Q: A histidine of bacterial methionine aminopeptidase, the enzyme that trims the first methionine from new proteins, meets the CDR3 loop of a nanobody here.

The target is: MITFKSPSDLAHMRRAGVLVADVLRYLRGLIKPGVDTLSLDRFAEDLIVRGGGRPAFKGYKVPGIRRPFPGTICASINEEVVHGIPSADRILREGDILSVDVGVSVDGWYADAACTYPVGEISDLRRRLLEVTLGGLKAAMGVLREGATVGDVGSAVERVVKGAQMGLVRDYAGHGIGRRLHEAPQIPNYGRPGSGITLKSRMTICVEPMVMTGGEAVRSCDDGWTVVTADGSDAAHFEHTLLVTPDGCEVLTPWED

The starting binder is: QVQLQESGGGLVQSGGSLRLSCAASRNISEMFSMGWYRQAPGNQRELVASIYSEGIIEYVDSVKGRFTISRDIAENTVYLQMNSLNPEDTAVYYCKGSEFDGIHLKSYWGKGTQVTVSS

Predicted starting complex, target first:
């Protein structure tokens, strides 16, 4: 069931979104050469818990095979697309890029967002990757409104990424969000303008482009979680939780501020 | 990690019917969603129909009333019954499965099956 959020529902989601945004904003000041990703994870968890939230990713279990995800954040370095596991042995270096994804619940309502950060001075190609990936997210936000289709949103991302001659991760999609971390509808980062379901006011969705500097193939690592580019090229990831409005969208995870 | 195999495509005259099948290598009741996309030459791939694990079904407007998505959990198979076909339905049809892989919604694709509707 696609759900529409009441003002009371949105109050909870905004509180969760502020915590997500706070984590991402404060991590920006901590991300520098020499910092390990476990320290970032511990900081994020403390901020979330002290703010009255709960980490949404920690302890998540997939049926059948894998250990539960151990972190509060995903911390993915360079060629790691998603699901990088925080570790004391994973120390950031000058020139790295770090993708951080974090989900929070407050009173059973969820918010989810991600940013990719430069670690010190980064190469021109890495800087362009960050700009293109964020540009894809902004393009999707620019078309989002009541009456836009899921295809409108996805095609806006796809156009930016392919226009920059970069690889688009097609194996992962955005999603609805609310009382669960993942709800209908699916929000692919590609599509045909005008296709798919029509979005309506008071829906809440995540848009989360993932872009690669090289080919579009990915592979899973032996740790059971980390996904990397198959060719070792770099990847970036940006995400907002968004409320659909009559004439646009409202950012529920204002980490840019 | 999940393999999807489509079958049932082919050539059919306008007004006719076809039934597409998608066999999955995993238990489809545990998937977040299963669905069908299509792509005509020179066009982007577009959603046709999806069925979510809780039974919610969605269709693109152009196929409502003509196409029906269904699943058989015991056979690990998703179907697309296509009635009242017209030439604009000509495309390669792809099965898509989506599952939550811990933190993100991951999609898997079949190889596609050609549907051609002649006048």
């Amino acid at each position: 069931m696609i759900t529409f959020k009441s003002p009371s529902d949105l109050a909870h989601m905004r509180r969760a979104g502020v915590l997500v945004a706070d984590v991402l904003r404060y991590l920006r000041g901590l991300i520098k050469p020499g910092v390990d990703t476990l320290s970032l994870d511990r900081f994020a968890e403390d901020l979330i818990v002290r703010g009255g939230g709960r980490p949404a990713f920690k302890g998540y279990k997939v049926p059948g095979i894998r250990r539960p995800f151990p972190g509060t954040i995903c911390a993915s370095i360079n060629e790691e697309v998603v699901h990088g596991i925080p570790s004391a042995d994973r120390i950031l270096r000058e020139g790295d890029i770090l993708s951080v994804d974090v989900g929070v619940s407050v009173d059973g309502w969820y918010a989810d967002a991600a940013c990719t950060y430069p670690v010190g001075e980064i190469s021109d190609l890495r800087r362009r990757l960050l700009e293109v990936t964020l540009g894809g997210l902004k393009a999707a936000m620019g078309v989002l409104r009541e009456g836009a289709t899921v295809g409108d949103v996805g095609s806006a991302v796809e156009r930016v990424v392919k226009g920059a001659q970069m690889g688009l991760v097609r194996d992962y999609a955005g999603h609805g969000i609310g009382r669960r971390l993942h709800e209908a509808p699916q929000i692919p980062n590609y599509g045909r303008p005008g296709s798919g379901i029509t979005l309506k006011s008071r829906m809440t969705i995540c848009v989360e482009p993932m872009v690669m500097t090289g080919g579009e193939a990915v592979r899973s690592c032996d740790d059971g979680w980390t996904v990397v580019t198959a060719d070792g090229s770099d990847a970036a990831h940006f995400e907002h939780t968004l409320l659909v409005t009559p004439d646009g969208c409202e950012v529920l995870t204002p980490w840019e501020d | 990690q999940v393999q999807l195999q489509e079958s049932g495509g082919g050539l059919v005259q306008s007004g006719g019917s076809l039934r597409l099948s998608c066999a999955a290598s995993r238990n489809i009741s545990e998937m977040f969603s299963m669905g069908w996309y299509r792509q005509a030459p020179g066009n982007q791939r577009e959603l046709v129909a999806s069925i979510y694990s809780e039974g919610i079904i969605e269709y693109v407007d152009s196929v409502k009333g003509r196409f029906t998505i269904s699943r058989d959990i015991a056979e690990n198979t998703v179907y697309l019954q296509m009635n009242s076909l017209n030439p604009e339905d000509t495309a390669v049809y792809y099965c898509k499965g989506s599952e939550f892989d811990g933190i993100h919604l991951k999609s898997y694709w079949g190889k596609g099956t050609q549907v051609t509707v002649s006048s």

What are we looking at?

A: That histidine is the target's His83, and the binder's Ile103 and His104 lie against it. Numbering runs sequentially along each chain, with no antibody scheme. Every structure and outcome here is computed, with no experiment behind it. Each mutant is compared with the incumbent, the best design so far.

Q: With Phe100 to Glu in CDR3, how does the binder compare with the starting design?

A: It is predicted to bind better, and becomes the incumbent. The phenylalanine rests against the target's Tyr60 and His182. Glutamate keeps the His182 contact and hydrogen-bonds to Tyr60, so a polar partner seems to suit this spot. The binder's Leu105 also shifts from the target's Gln186 to His175 and His182.

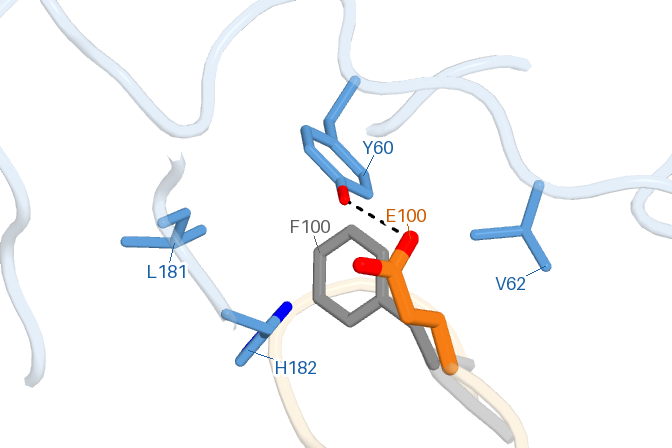
Phe100 to Glu near Tyr60 and His182, with the old side chain gray, the new one orange and target residues blue. These views use one predicted model apiece and draw its polar contacts as dashes; a bond that most other predictions lack is treated as absent in the text.

Q: Does Leu105 to Ile, also in CDR3, make the binder less sticky?

A: No, it is predicted to be about equally sticky, and the incumbent stays. Isoleucine preserves the backbone hydrogen bond to the target's Ala173 and the contact with His182, while trading His175 for Gln186. Similar size and greasiness probably explain the tolerance.

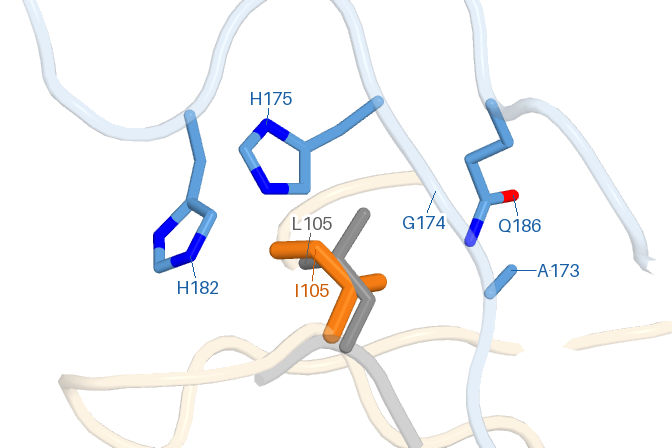
Leu105 to Ile beside the target's Ala173, His175, His182 and Gln186.

Q: Could Asp101 to Met in the binder's CDR3 give a tighter hold?

A: No, the modelled hold is looser. Aspartate hydrogen-bonds to the target's Tyr172, whereas methionine lies against Val62 instead. The binder's Glu100 also loses its bond to Tyr60 and replaces Glu54 as the salt-bridge partner of the target's Arg180. A greasy contact seems a poor exchange for the polar ones.

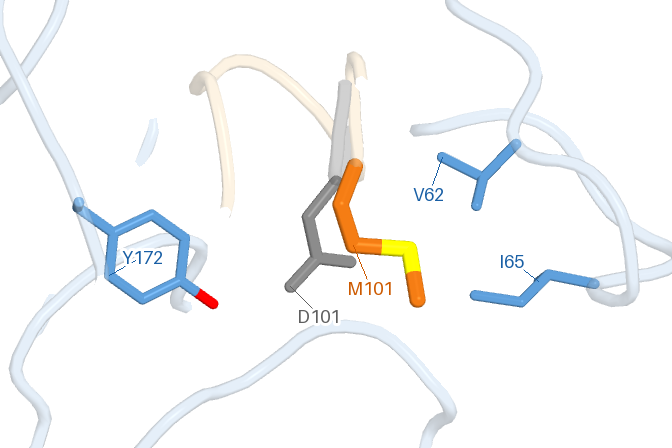
Asp101 to Met with the target's Val62 and Tyr172.

Q: Would Leu105 to Asp hurt binding?

A: Yes, it is predicted to hurt badly. The binder can no longer be placed reliably on the target. Leucine nestles against the target's His175 and His182, and putting a charge in that sheltered spot is probably costly.

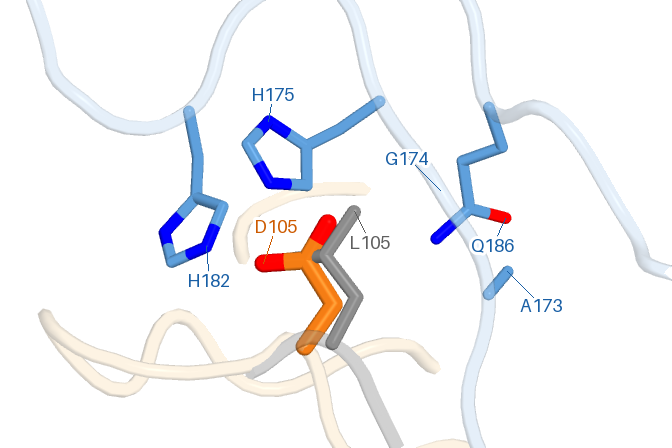
Leu105 to Asp near the target's His175 and His182.

Q: How does Phe32 to Val, in CDR1, compare with the incumbent?

A: Predicted binding is far worse. The ring lies across the target's His182, Glu183 and Gln186, while valine makes no lasting contact. It is presumably too short to reach.

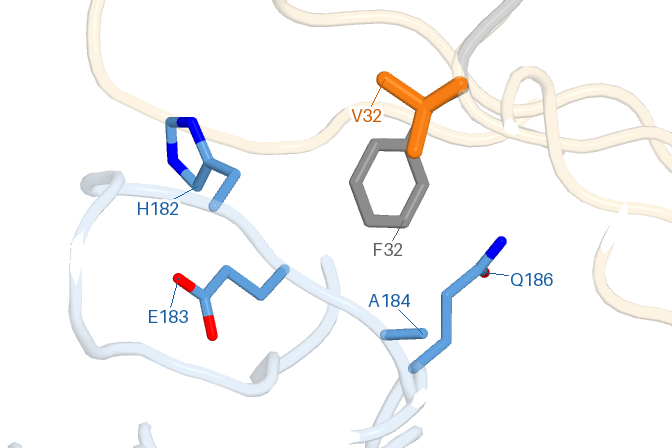
Phe32 to Val with the target's His182, Glu183 and Gln186.

Q: Is the binder less sticky with Tyr52 to Asp, in CDR2?

A: Yes, far less sticky in the prediction. Tyrosine covers the target's Ala184, Pro185 and Gln186 and hydrogen-bonds to the Gln186 backbone. Aspartate only grazes the target's Met1, apparently lacking the reach for either job.

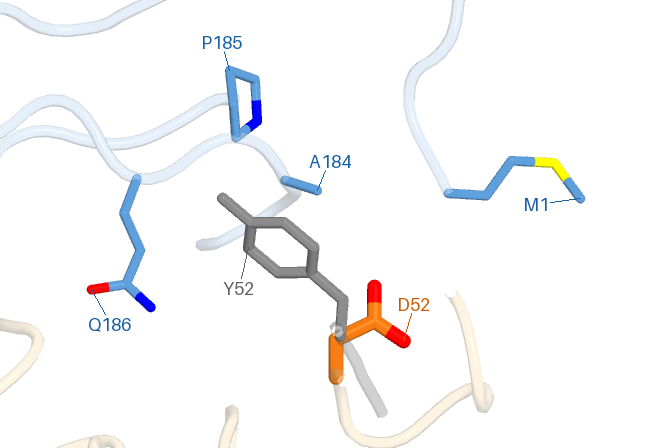
Tyr52 to Asp with the target's Met1, Ala184, Pro185 and Gln186.

Q: Could Glu58 to Tyr, further along CDR2, tighten the hold?

A: Yes, a tighter hold is predicted, and this becomes the incumbent, keeping Glu100. Glu58 touches only the target's Ile197. Tyrosine lies against both Gly196 and Ile197 and hydrogen-bonds to the Gly196 backbone, so a ring with a polar tip seems a good match. The binder's Ser107 also gains a hydrogen bond to the target's Gln186.

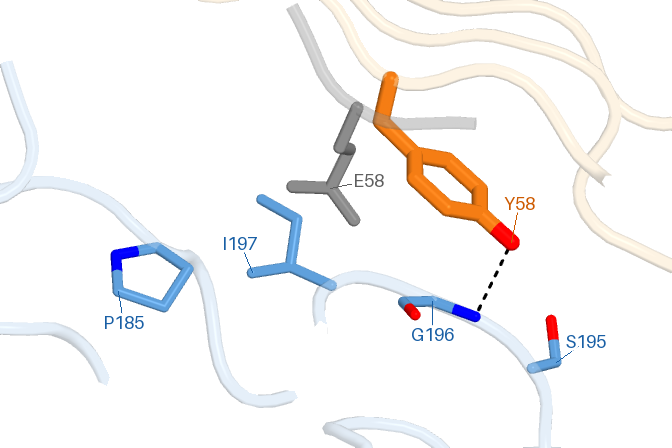
Glu58 to Tyr beside the target's Gly196 and Ile197.

Q: Would Ser107 to Asn, in CDR3, hurt?

A: Yes, the predicted damage is large. The local contacts don't explain it, since both residues bond to the target's Asp171 backbone and to Gln186. Further away, the binder's Tyr58 loses Gly196 and its Ile56 loses the target's Ile2, so the larger side chain may nudge the whole binder.

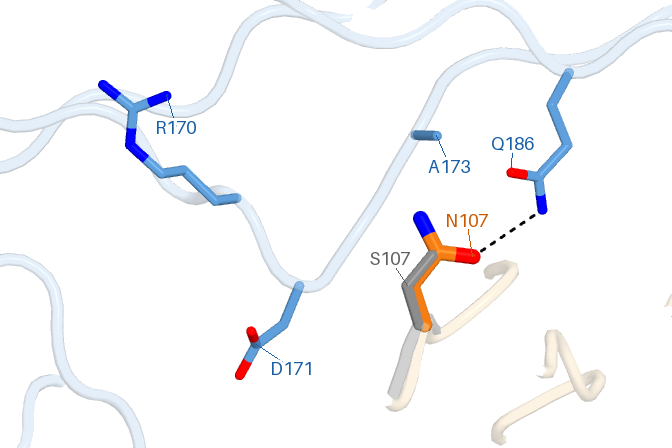
Ser107 to Asn with the target's Asp171 and Gln186.

Q: How does the binder fare with Leu105 to Phe?

A: It is expected to bind far worse, and no trustworthy arrangement of the complex emerges. Phenylalanine is hydrophobic like leucine, but its rigid ring may not fit beside the target's His175 and His182.

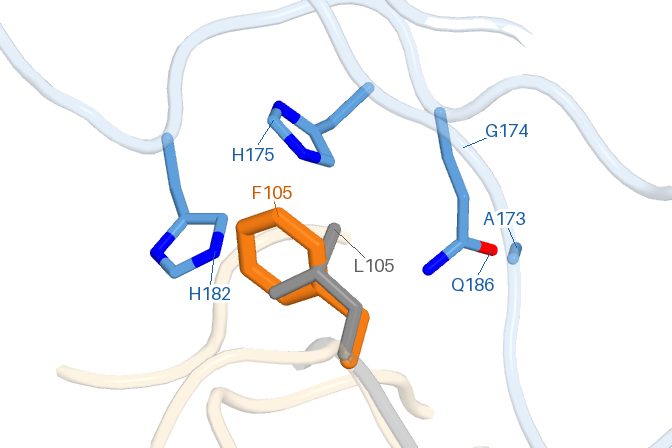
Leu105 to Phe near the target's His175 and His182.

Q: Does Gly102 to Arg, in CDR3, reduce stickiness?

A: Yes, the binder is predicted to be less sticky. Glycine only brushes the target's Tyr60, Val62 and Trp225. Arginine reaches Ile65, His83 and Trp225, with hydrogen bonds to Ser220 and the backbone of Gly224 and Trp225. However, the binder's Ile103 loses the target's Cys74, and Glu54 loses its salt bridge. The new contacts may come at the expense of the loop's fit.

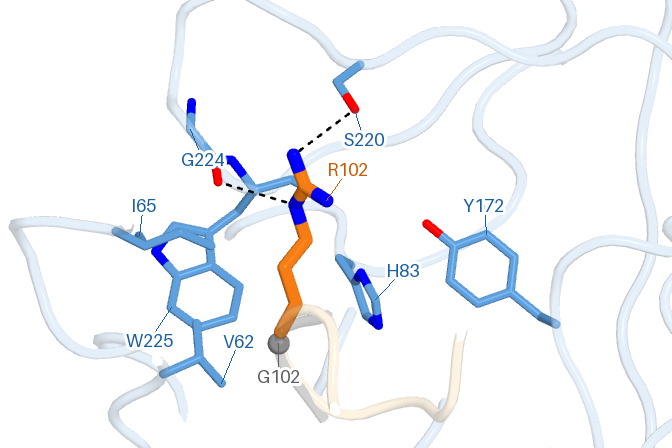
Gly102 to Arg among the target's Ile65, His83, Ser220 and Trp225.

Q: Could Leu105 to Ala strengthen the hold?

A: No, the predicted hold is far looser, with no dependable binding position. A methyl group probably leaves the space by the target's His175 and His182 unfilled. Taken together, the substitutions here suggest a need for a medium-sized aliphatic side chain.

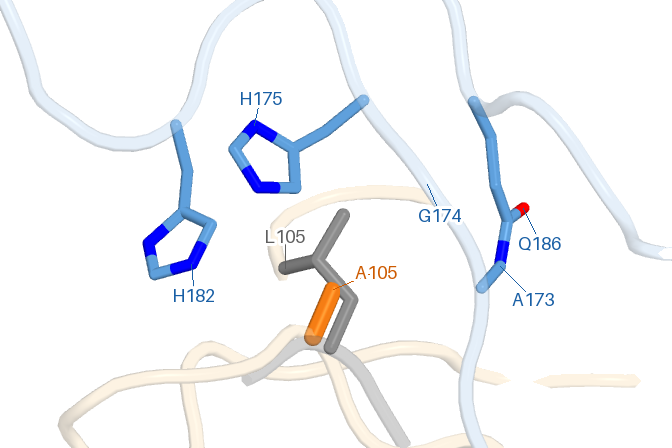
Leu105 to Ala near the target's His175 and His182.

Q: Would Tyr52 to Phe harm binding?

A: Yes, it is predicted to do a lot of harm. The ring still meets the target's Ala184, Pro185 and Ile197, but all contact with Gln186 goes, including the backbone hydrogen bond. The binder's His104 also stops packing against His83. Only a hydroxyl is removed, which suggests that it anchors the ring.

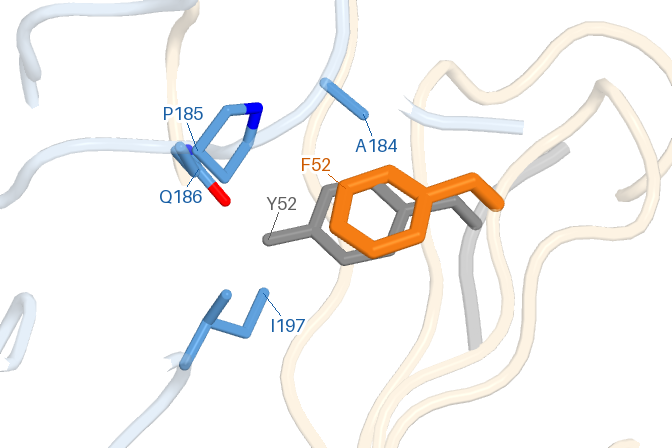
Tyr52 to Phe with the target's Ala184, Pro185, Gln186 and Ile197.

Q: Where does Gly102 to Trp stand against the incumbent?

A: Its modelled binding is far worse. Tryptophan presses against the target's Tyr60, His83 and Trp225, but the binder's His104 loses Met210, Ser107 loses its bond to Gln186, and Ile56 loses Ile2. As with arginine, bulk here seems to disturb contacts elsewhere.

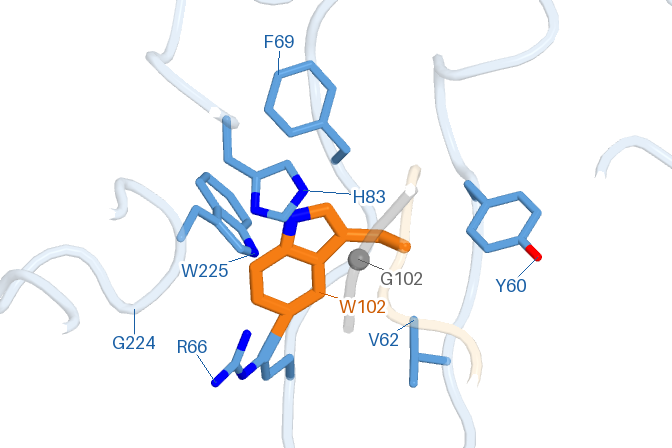
Gly102 to Trp among the target's Tyr60, His83 and Trp225.

Q: Does Glu54 to Asp, in CDR2, make the binder less sticky?

A: Yes, much less, by prediction. Glutamate forms a salt bridge with the target's Arg180. Aspartate has the same charge but is one carbon shorter, and bonds to the backbone of the target's Met1 instead. The binder's Ile56 and Ser107 lose contacts too. Reach appears to matter as well as charge.

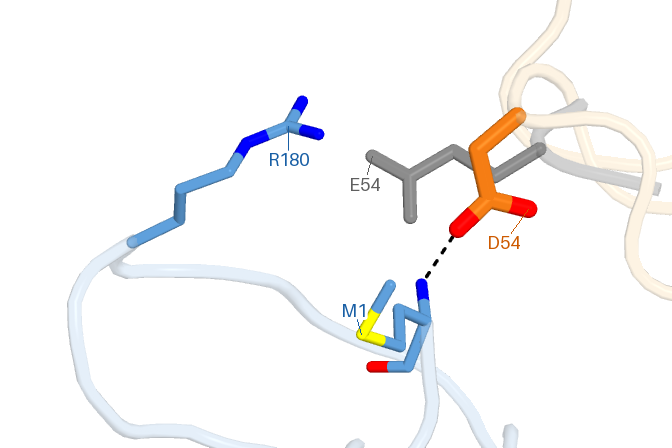
Glu54 to Asp with the target's Met1 and Arg180.

Q: Might Glu54 to Tyr give a firmer hold?

A: No, the computed hold is far looser. Tyrosine reaches the target's Arg180 but cannot form a salt bridge, and the binder's Ser107 again loses its bond to Gln186. Length without charge seems insufficient.

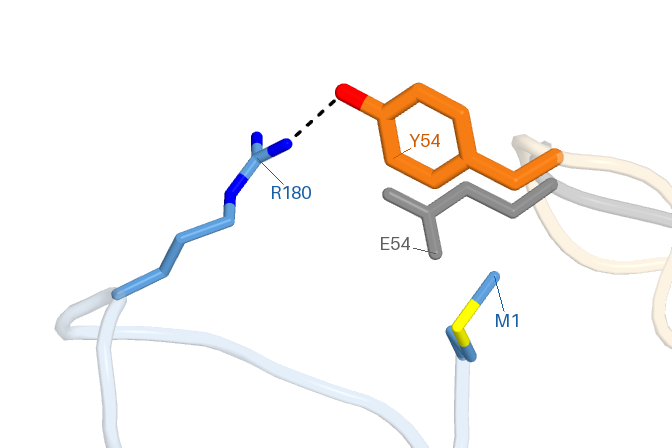
Glu54 to Tyr with the target's Met1 and Arg180.

Q: Would Ile103 to Pro, in CDR3, hurt?

A: No, it is actually predicted to help, and this becomes the incumbent. Proline retains the target's Phe57, Cys74 and His83 and the backbone hydrogen bond to His182. It gives up Tyr60 and Phe69, and the binder's His104 loses Met210. These contacts don't explain the gain, though proline may stiffen the loop in a useful shape.

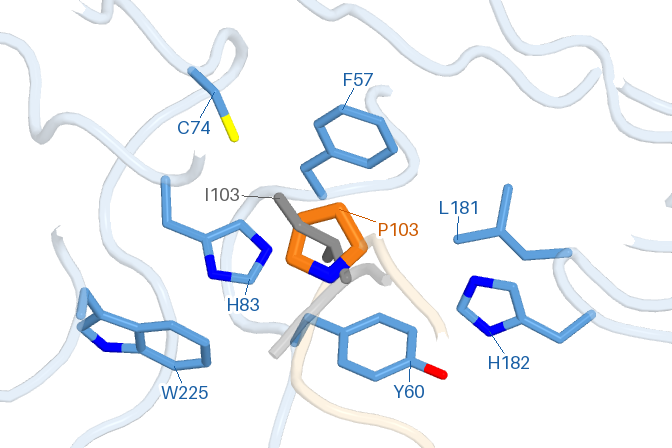
Ile103 to Pro among the target's Phe57, Cys74, His83 and His182.

Q: How does Asp101 to Thr in the binder compare?

A: It is predicted to bind worse. In this incumbent, aspartate forms a salt bridge with the target's Arg66 and hydrogen-bonds to Tyr172 and, through its backbone, His83. Threonine makes only glancing contacts, and the binder's Leu105 loses its backbone bond to Ala173. Along with methionine, this points to a role for the carboxylate.

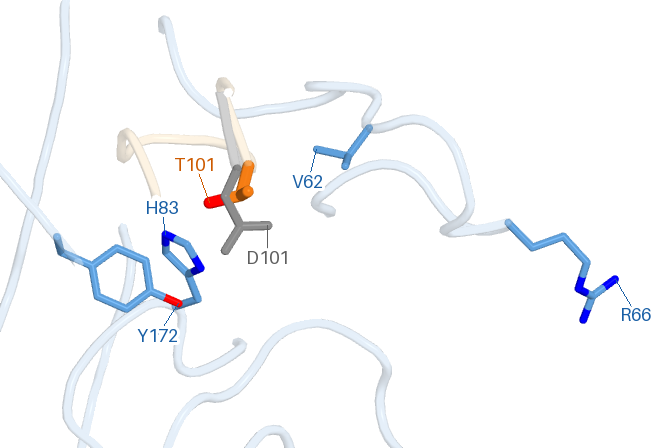
Asp101 to Thr with the target's Arg66, His83 and Tyr172.

Q: Which design is best overall?

A: The one carrying Phe100 to Glu, Glu58 to Tyr and Ile103 to Pro. It is predicted to bind far better than the starting design, with a confidently modelled interface.

Its sequence is: QVQLQESGGGLVQSGGSLRLSCAASRNISEMFSMGWYRQAPGNQRELVASIYSEGIIYYVDSVKGRFTISRDIAENTVYLQMNSLNPEDTAVYYCKGSEEDGPHLKSYWGKGTQVTVSS

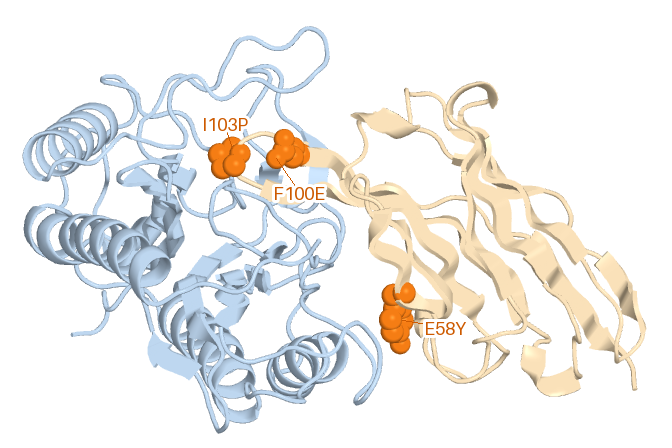
The final complex, with the target pale blue, the binder pale orange and the changed side chains as orange spheres.

Q: What does this target want from a binder?

A: In CDR3, the predictions favor Glu100 facing the target's Tyr60 and His182, Asp101 facing Arg66 and Tyr172, then Gly102 and Pro103. Position 105 prefers leucine or isoleucine, and 107 prefers serine to asparagine. The binder's His104 bonds to the target's His83, Asp101 and Glu208 and looks central, though no mutant tests it.

Outside that loop, they favor the binder's Phe32 for broad packing, and Tyr52 and Tyr58 for rings that also bond to the target's backbone. Glu54 beats both alternatives, although its salt bridge is not evident in the final model.

They argue against bulk at 102, an acidic, tiny or aromatic residue at 105, shrinking Phe32, and removing the Tyr52 hydroxyl or the charge on the binder's Asp101.